User: Which surface of the target, a nucleotidyltransferase domain-containing protein from Bacteroidota, does this antibody Fv cover?

Target: MSFGLPESLTEKITSILQNHSEVEEALIYGSRAKGNYREGSDIDMVLKGEQLNETIRNQIFWEIDELNSPYTLDLSIYHQITSQELIQHIDRVGKSLYSPNKQADRI

Starting design: VH: EVQLVQSGAEVKKPGESLKISCKGSGYTPTIKQIGWVRQMPGKGLEWMGDINLKQSFITYSEKFKVQVTISADKSISTAYLQWSSLKASDTAMYYCARLGPFLLLDDEEYKDYWGQGTLVTVSS VL: DIVMTQTPLSLSVTPGQPASISCRSSQSLLNSKGNTYLHWYLQKPGQSPQLLIYKASNRASGVPDRFSGSGSGTDFTLKISRVEAEDVGVYYCSQNHRLPLTFGQGTKVEIK

This is the structural model for those sequences.
């Protein structure tokens, strides 16, 4: 159970993201990243990748939405965020859901 | 039964505006996204764009991005395709469709939905 | 954009004989889970397109078993084991692996 979400759902989401090579990382932020979420809390997700555009974001949103989960997805592209407050929040509390090229953790 | 019902055939002159509609009927929560497909006379199918009815995200084919406007009225489950100034080259059959999602239909039977088509004729 | 190329563009078939239509994509349509986002549609004369085959090889509901799809990656085939009069129309392959959705040029199938 990651981010208060069923493992079956997070596996389906990461499976969708794997089909989009432009996605270099996906982060959860907001209450689900901080651990103070409620059962009905939104999934706040941001995508990182220099090649991402609105078309790719819209396709990913559509694919995730068709999973028919009970959760509401808020999906954005990191390099398109203009709010410095939101950027700082994501940088502070964002936790990786998906990182296909993640390096081994340094000790 | 879920159906996509389109507005009737149109005969227009160059320079006129036009807005055609595609209405979902039956169990409307099943149709979350509506796409538009053009078929010029004697030609193949061309995807023009899609609109997500829930978040109103619109994705255009680059070819059609400046030629048409896609919109929706979520309250009546209706999508629209609109021209501000028709050209003779806009003469075509226009379909709306729910060209369903992909990845996770392994557990469910995939089913597409197509409107009956709206023939648009633009001639002087 | 992923370009879809169909061959042949026209096919004239004696009733009861097999038919085969090829579709090639400019990029792989295979995802990381092994699903292939290649679909086949039939547009009968005067009708809207209708789905025949989804994900390369799965027949849509109500589609006769004389229709079969195969292929992976970039090369795909639709086969009709015995063409019947009701099979006339234009066949399109399509991909929805990447937006924009793209279609092949269409293959017109006629009875001779």

Model: It covers a mostly helical face, from Lys12 to His20 and from Thr55 to Asn68, where the aromatic Phe61 and Trp62 lie among polar and acidic side chains. Binder residues carry H: or L: for the heavy or light chain, and target residues have no prefix. Numbering is sequential along each chain. All structures and effects on binding here are computed, not measured.

User: Compare each mutant with the incumbent, the best design so far. How does H:R98S alter the interaction?

Model: The predicted interaction is diminished, so the starting design stays. H:Arg98 in CDR-H3 forms a salt bridge with Glu66. Serine is short and uncharged, so losing that pairing is a likely cause, although the mutant's pose is too uncertain to read.

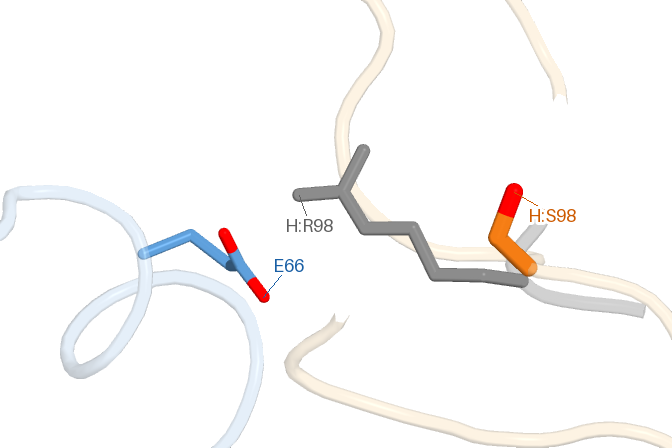
H:R98S near Glu66, with the mutant laid onto the earlier pose, the old side chain gray, the new one orange and the target residue blue. Here and below, any dashes link polar atoms that lie close in one sampled model; some don't hold up in repeat predictions, and the text doesn't count them.

User: Does L:K33N bring about stronger binding than the incumbent's?

Model: Yes, stronger binding is predicted, and the replacement is carried forward. L:Lys33 in CDR-L1 rests against Ser15, whereas asparagine only grazes it. The contacts do not explain the gain.

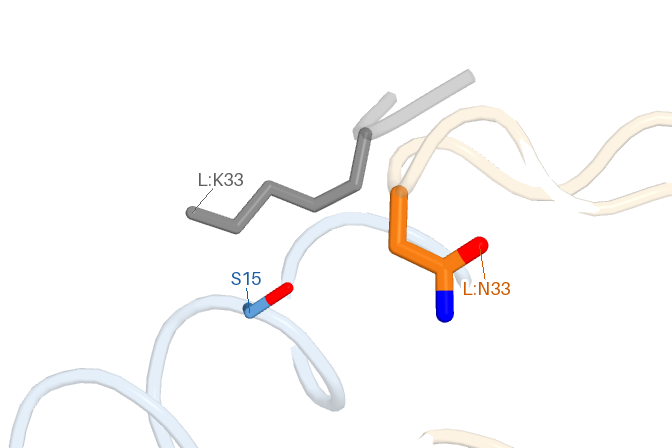
L:K33N beside Ser15.

User: Is the H:L103S mutant predicted to be the better binder?

Model: No, it is predicted to be worse and is dropped. In the incumbent, H:Leu103 in CDR-H3 lies against Glu63, while serine only brushes Glu66. Leucine can cover the carbon stem of a glutamate, and serine is probably too small to do so.

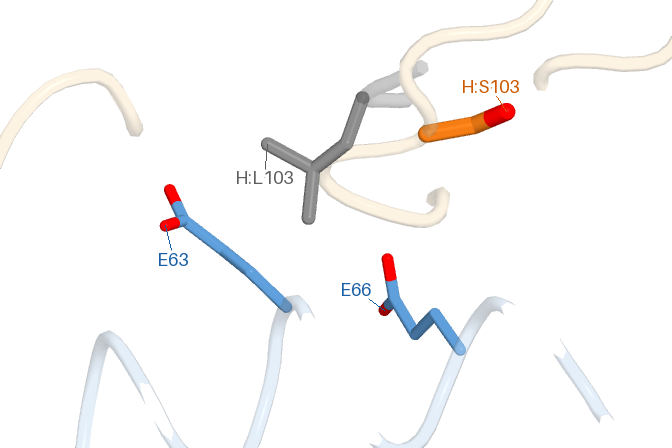
H:L103S with Glu63 and Glu66.

User: What does H:P101I do to the interaction?

Model: It greatly diminishes the computed interaction, so proline stays. H:Pro101 in CDR-H3 fits against Trp62 and Glu66, but isoleucine finds no lasting contact. H:Asn52, H:Phe57 and H:Thr59 come to touch Trp62 as H:Gln33 leaves it, and H:Lys32 loses its hydrogen bond to the Asp65 backbone. Proline's ring restricts the backbone and may hold the loop in a shape that suits this helix.

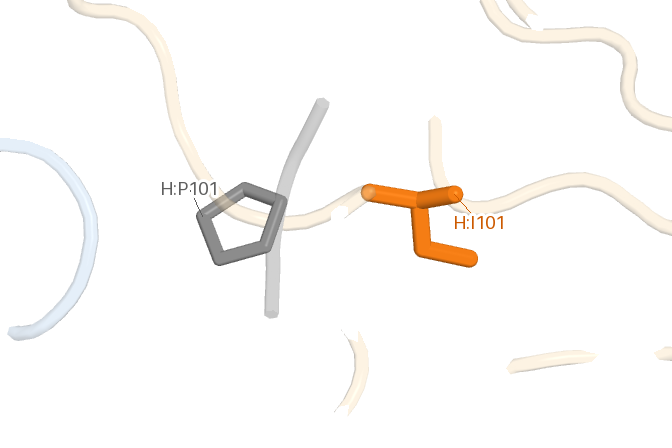
H:P101I, with the old binder laid onto the new pose and no target residue near enough to draw.

User: Does H:G100N strengthen binding?

Model: Yes, modelled binding is stronger, and this mutant becomes the incumbent. H:Gly100 in CDR-H3 only skims Trp62, and asparagine has no consistent target contact. Elsewhere, H:Asn52 and H:Phe57 settle against Trp62, while H:Lys32 loses its bond to the Asp65 backbone. The benefit may be indirect, with a residue less flexible than glycine steadying the loop.

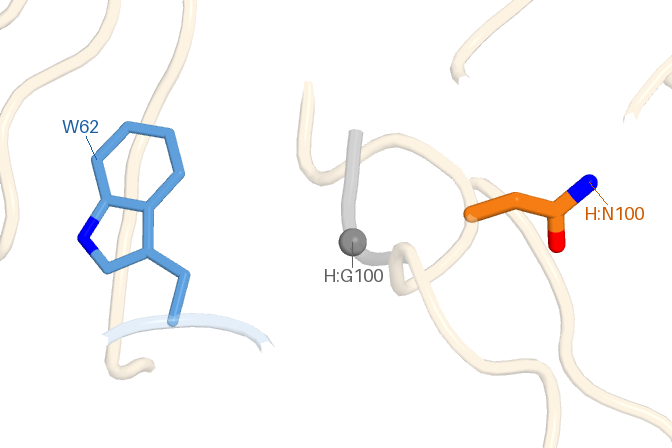
H:G100N near Trp62.

User: Is H:F57Q expected to give the better binder?

Model: No, it is expected to be far worse and is set aside. H:Phe57 in CDR-H2 lies across Asn58, Phe61 and Trp62. Glutamine hydrogen-bonds to Asn58 and still meets Phe61, but no longer Trp62. H:Thr59 takes over from H:Asn52 against Trp62, and L:Ser32 loses a hydrogen bond to the Asn19 backbone. A flexible amide seems a poor substitute for a broad ring on this aromatic patch.

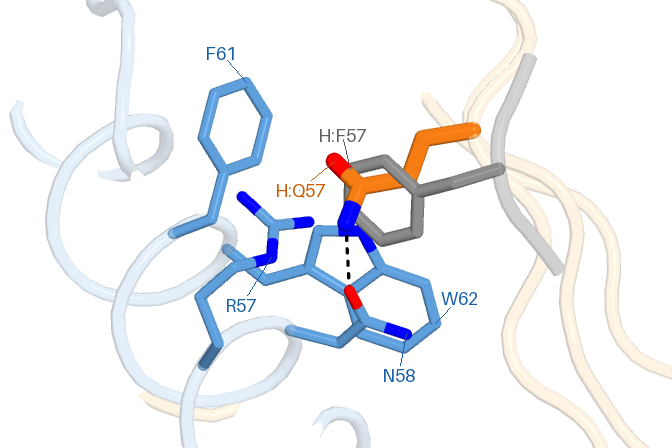
H:F57Q among Arg57, Asn58, Phe61 and Trp62.

User: How does H:L103S alter the interaction now that H:Asn100 is present?

Model: The predicted interaction is again diminished, and leucine is retained. Here H:Leu103 touches Ile16, Glu63 and Leu67, bridging both stretches of the target face. Serine holds none of them. H:Leu104 picks up Ile16 and H:Lys32 regains its Asp65 bond, but H:Phe57 leaves Trp62. A loss in both backgrounds suggests that nonpolar bulk matters here.

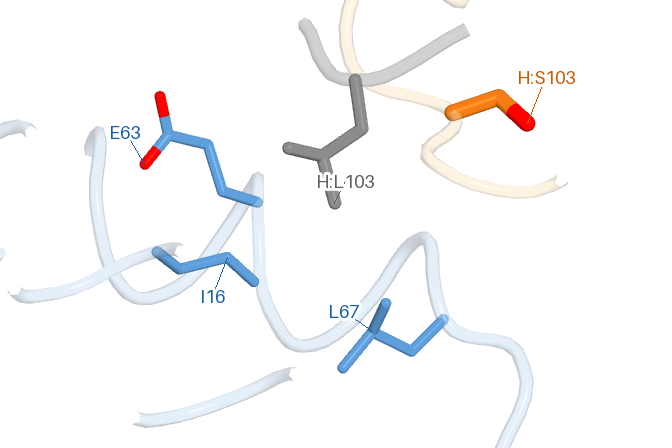
H:L103S with Ile16, Glu63 and Leu67.

User: Does L:N31P lead to stronger binding?

Model: No, predicted binding weakens sharply, and the incumbent stands. L:Asn31 in CDR-L1 both rests on Asn19 and hydrogen-bonds to it. Proline stays in contact but has no polar side chain to make the bond. L:Ser32 trades packing against Gln18 for a bond to its backbone, and H:Lys32 regains its Asp65 bond, while H:Phe57 leaves Trp62 and H:Leu103 leaves Glu63. Both the missing amide and a constrained backbone may contribute.

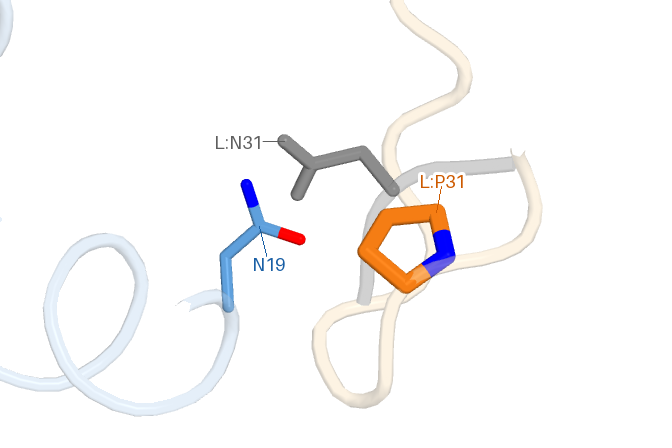
L:N31P beside Asn19.

User: Is the L:L99F mutant predicted to bind better?

Model: No, it is predicted to bind worse and is not kept. L:Leu99 in CDR-L3 sits against Thr55 and Gln59, and its backbone hydrogen-bonds to Gln59. Phenylalanine preserves the Gln59 contacts but exchanges Thr55 for Trp62, and L:Ser32 comes away from Gln18. The larger, rigid ring may fit this space less well, even though it reaches an aromatic partner.

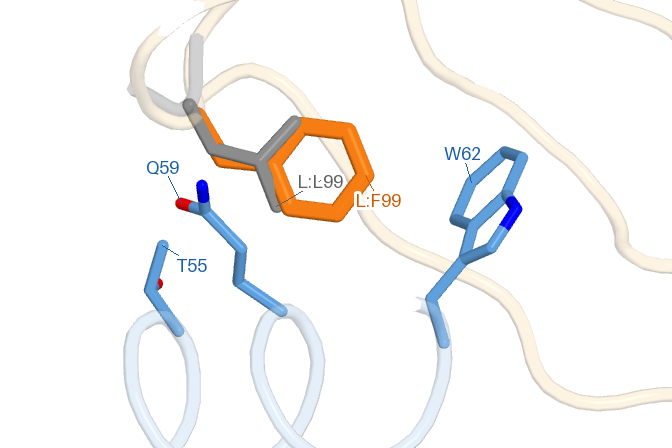
L:L99F with Thr55, Gln59 and Trp62.

User: How does H:Y110R affect the interaction?

Model: The computed interaction is greatly diminished, so tyrosine stays. H:Tyr110 in CDR-H3 has no persistent target contact, and the mutant cannot be placed reliably, so contacts offer no explanation. The ring may support the loop in a way that a flexible, charged arginine cannot.

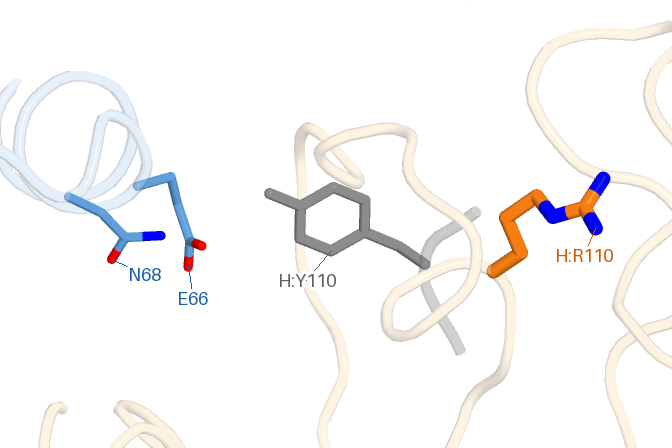
H:Y110R with Glu66 and Asn68, the mutant laid onto the earlier pose.

User: Does L:N96G give stronger binding than the incumbent's?

Model: Yes, stronger binding is predicted, making this the new incumbent. L:Asn96 in CDR-L3 only just reaches Gln59, and glycine has no stable contact. Elsewhere, H:Asn100 meets Glu66, H:Pro101 meets Trp62 and H:Lys32 recovers its bond to the Asp65 backbone. Meanwhile H:Asn52 and H:Phe57 leave Trp62, and H:Leu103 leaves Ile16. Removing the side chain may let the neighbouring loops seat more favorably.

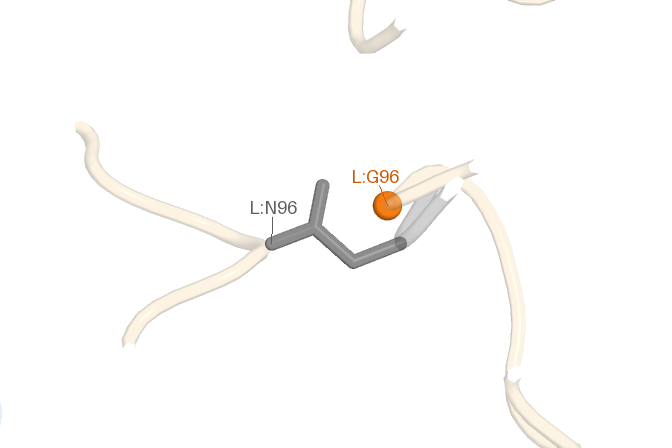
L:N96G, with no target residue close enough to draw.

User: Is H:N100H expected to make a better binder?

Model: No, the prediction is far worse, and asparagine remains. H:Asn100 now lies against Glu66, which histidine hardly reaches. The salt bridge from H:Arg98 to Glu66 also disappears, as do L:Asn31's packing against Asn19 and L:Ser32's bond to that residue's backbone. Since asparagine outranks both glycine and histidine, this position may suit a compact side chain but lack room for a ring.

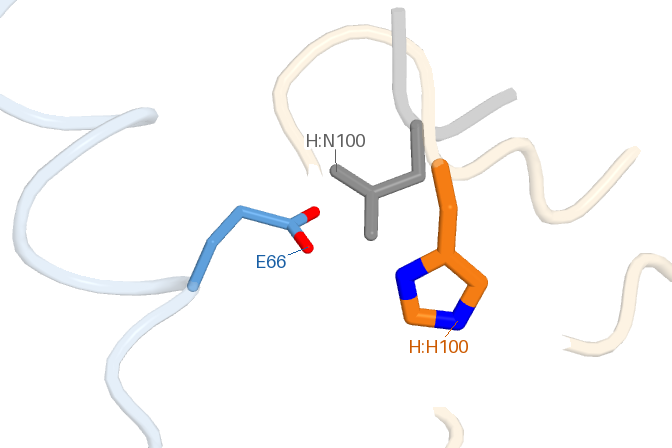
H:N100H beside Glu66.

User: How does H:Q55Y alter the interaction?

Model: It leaves the predicted interaction about the same, so the incumbent stays. H:Gln55 in CDR-H2 leans on Phe61. Tyrosine does too, and also reaches a strand, touching Thr72 and hydrogen-bonding to the Leu73 backbone. These extra contacts may only repay the cost of displacing water from polar groups.

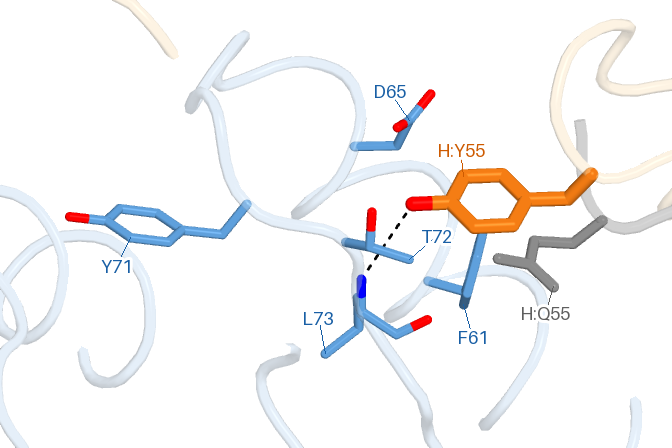
H:Q55Y with Phe61, Asp65, Tyr71, Thr72 and Leu73.

User: Does H:F102M bring about stronger binding?

Model: No, modelled binding weakens, and phenylalanine is kept. H:Phe102 in CDR-H3 nestles against Gln59, Trp62 and Glu63, and methionine touches the same residues. L:Asn31 gains a hydrogen bond to Asn19, while H:Leu105 loses Lys12. A flat, rigid ring probably fits beside the tryptophan better than a flexible chain does.

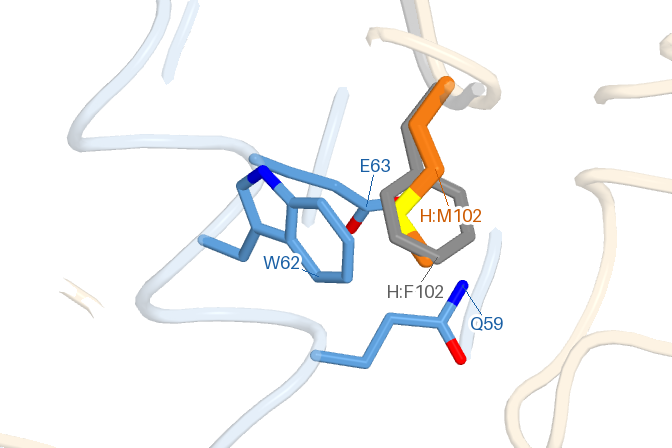
H:F102M against Gln59, Trp62 and Glu63.

User: Is the H:Q55N mutant predicted to be the better binder?

Model: No, it is predicted to be comparable, and glutamine stays. The shorter asparagine still rests on Phe61. Glutamine, tyrosine and asparagine all keep that contact and fare alike, which suggests a tolerant position.

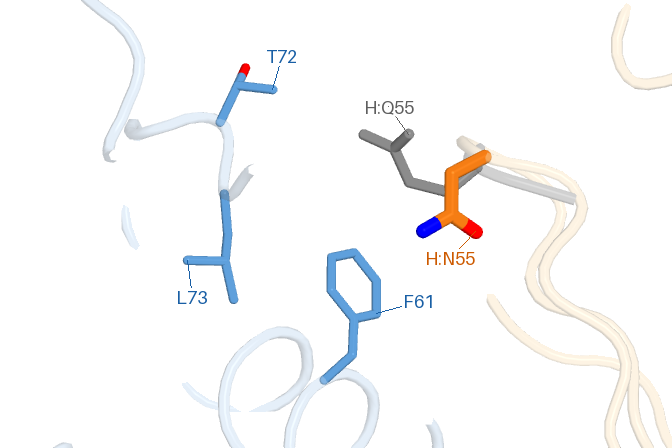
H:Q55N with Phe61, Thr72 and Leu73.

User: Which design ranks best overall?

Model: The one carrying L:K33N, H:G100N and L:N96G. It is predicted to bind far better than the start, and its interface is modelled with confidence.

Final design: VH: EVQLVQSGAEVKKPGESLKISCKGSGYTPTIKQIGWVRQMPGKGLEWMGDINLKQSFITYSEKFKVQVTISADKSISTAYLQWSSLKASDTAMYYCARLNPFLLLDDEEYKDYWGQGTLVTVSS VL: DIVMTQTPLSLSVTPGQPASISCRSSQSLLNSNGNTYLHWYLQKPGQSPQLLIYKASNRASGVPDRFSGSGSGTDFTLKISRVEAEDVGVYYCSQGHRLPLTFGQGTKVEIK

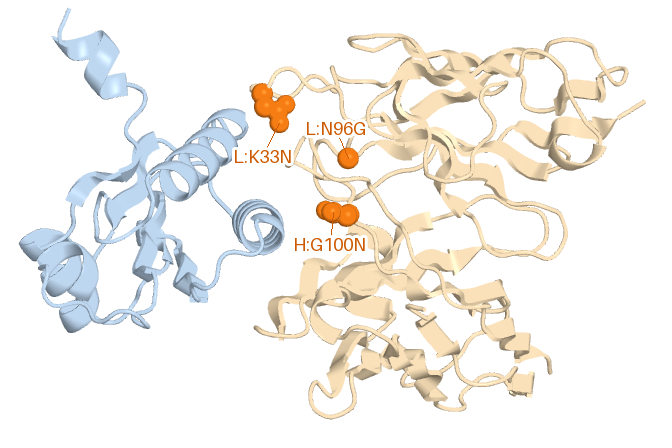
The whole final complex, with the target pale blue, the binder pale orange and the side chains that differ from the start as orange spheres.

User: What does this target want from a binder?

Model: The predictions favor rings against the helix bearing Phe61 and Trp62, supplied by H:Phe57, H:Pro101 and H:Phe102. They also favor leucine at H:103 over serine, and at L:99 over phenylalanine. Around this packing they prefer matched polar partners, with H:Arg98 pairing with Glu66 and the amide of L:Asn31 beside Asn19.

Positions with little direct contact matter too. The predictions favor asparagine at H:100 and L:33, glycine at L:96 and tyrosine at H:110, while H:55 accepts either amide or tyrosine. They argue against trading the interface rings for flexible chains, removing the charge that faces Glu66, or placing histidine at H:100, arginine at H:110 or proline at L:31.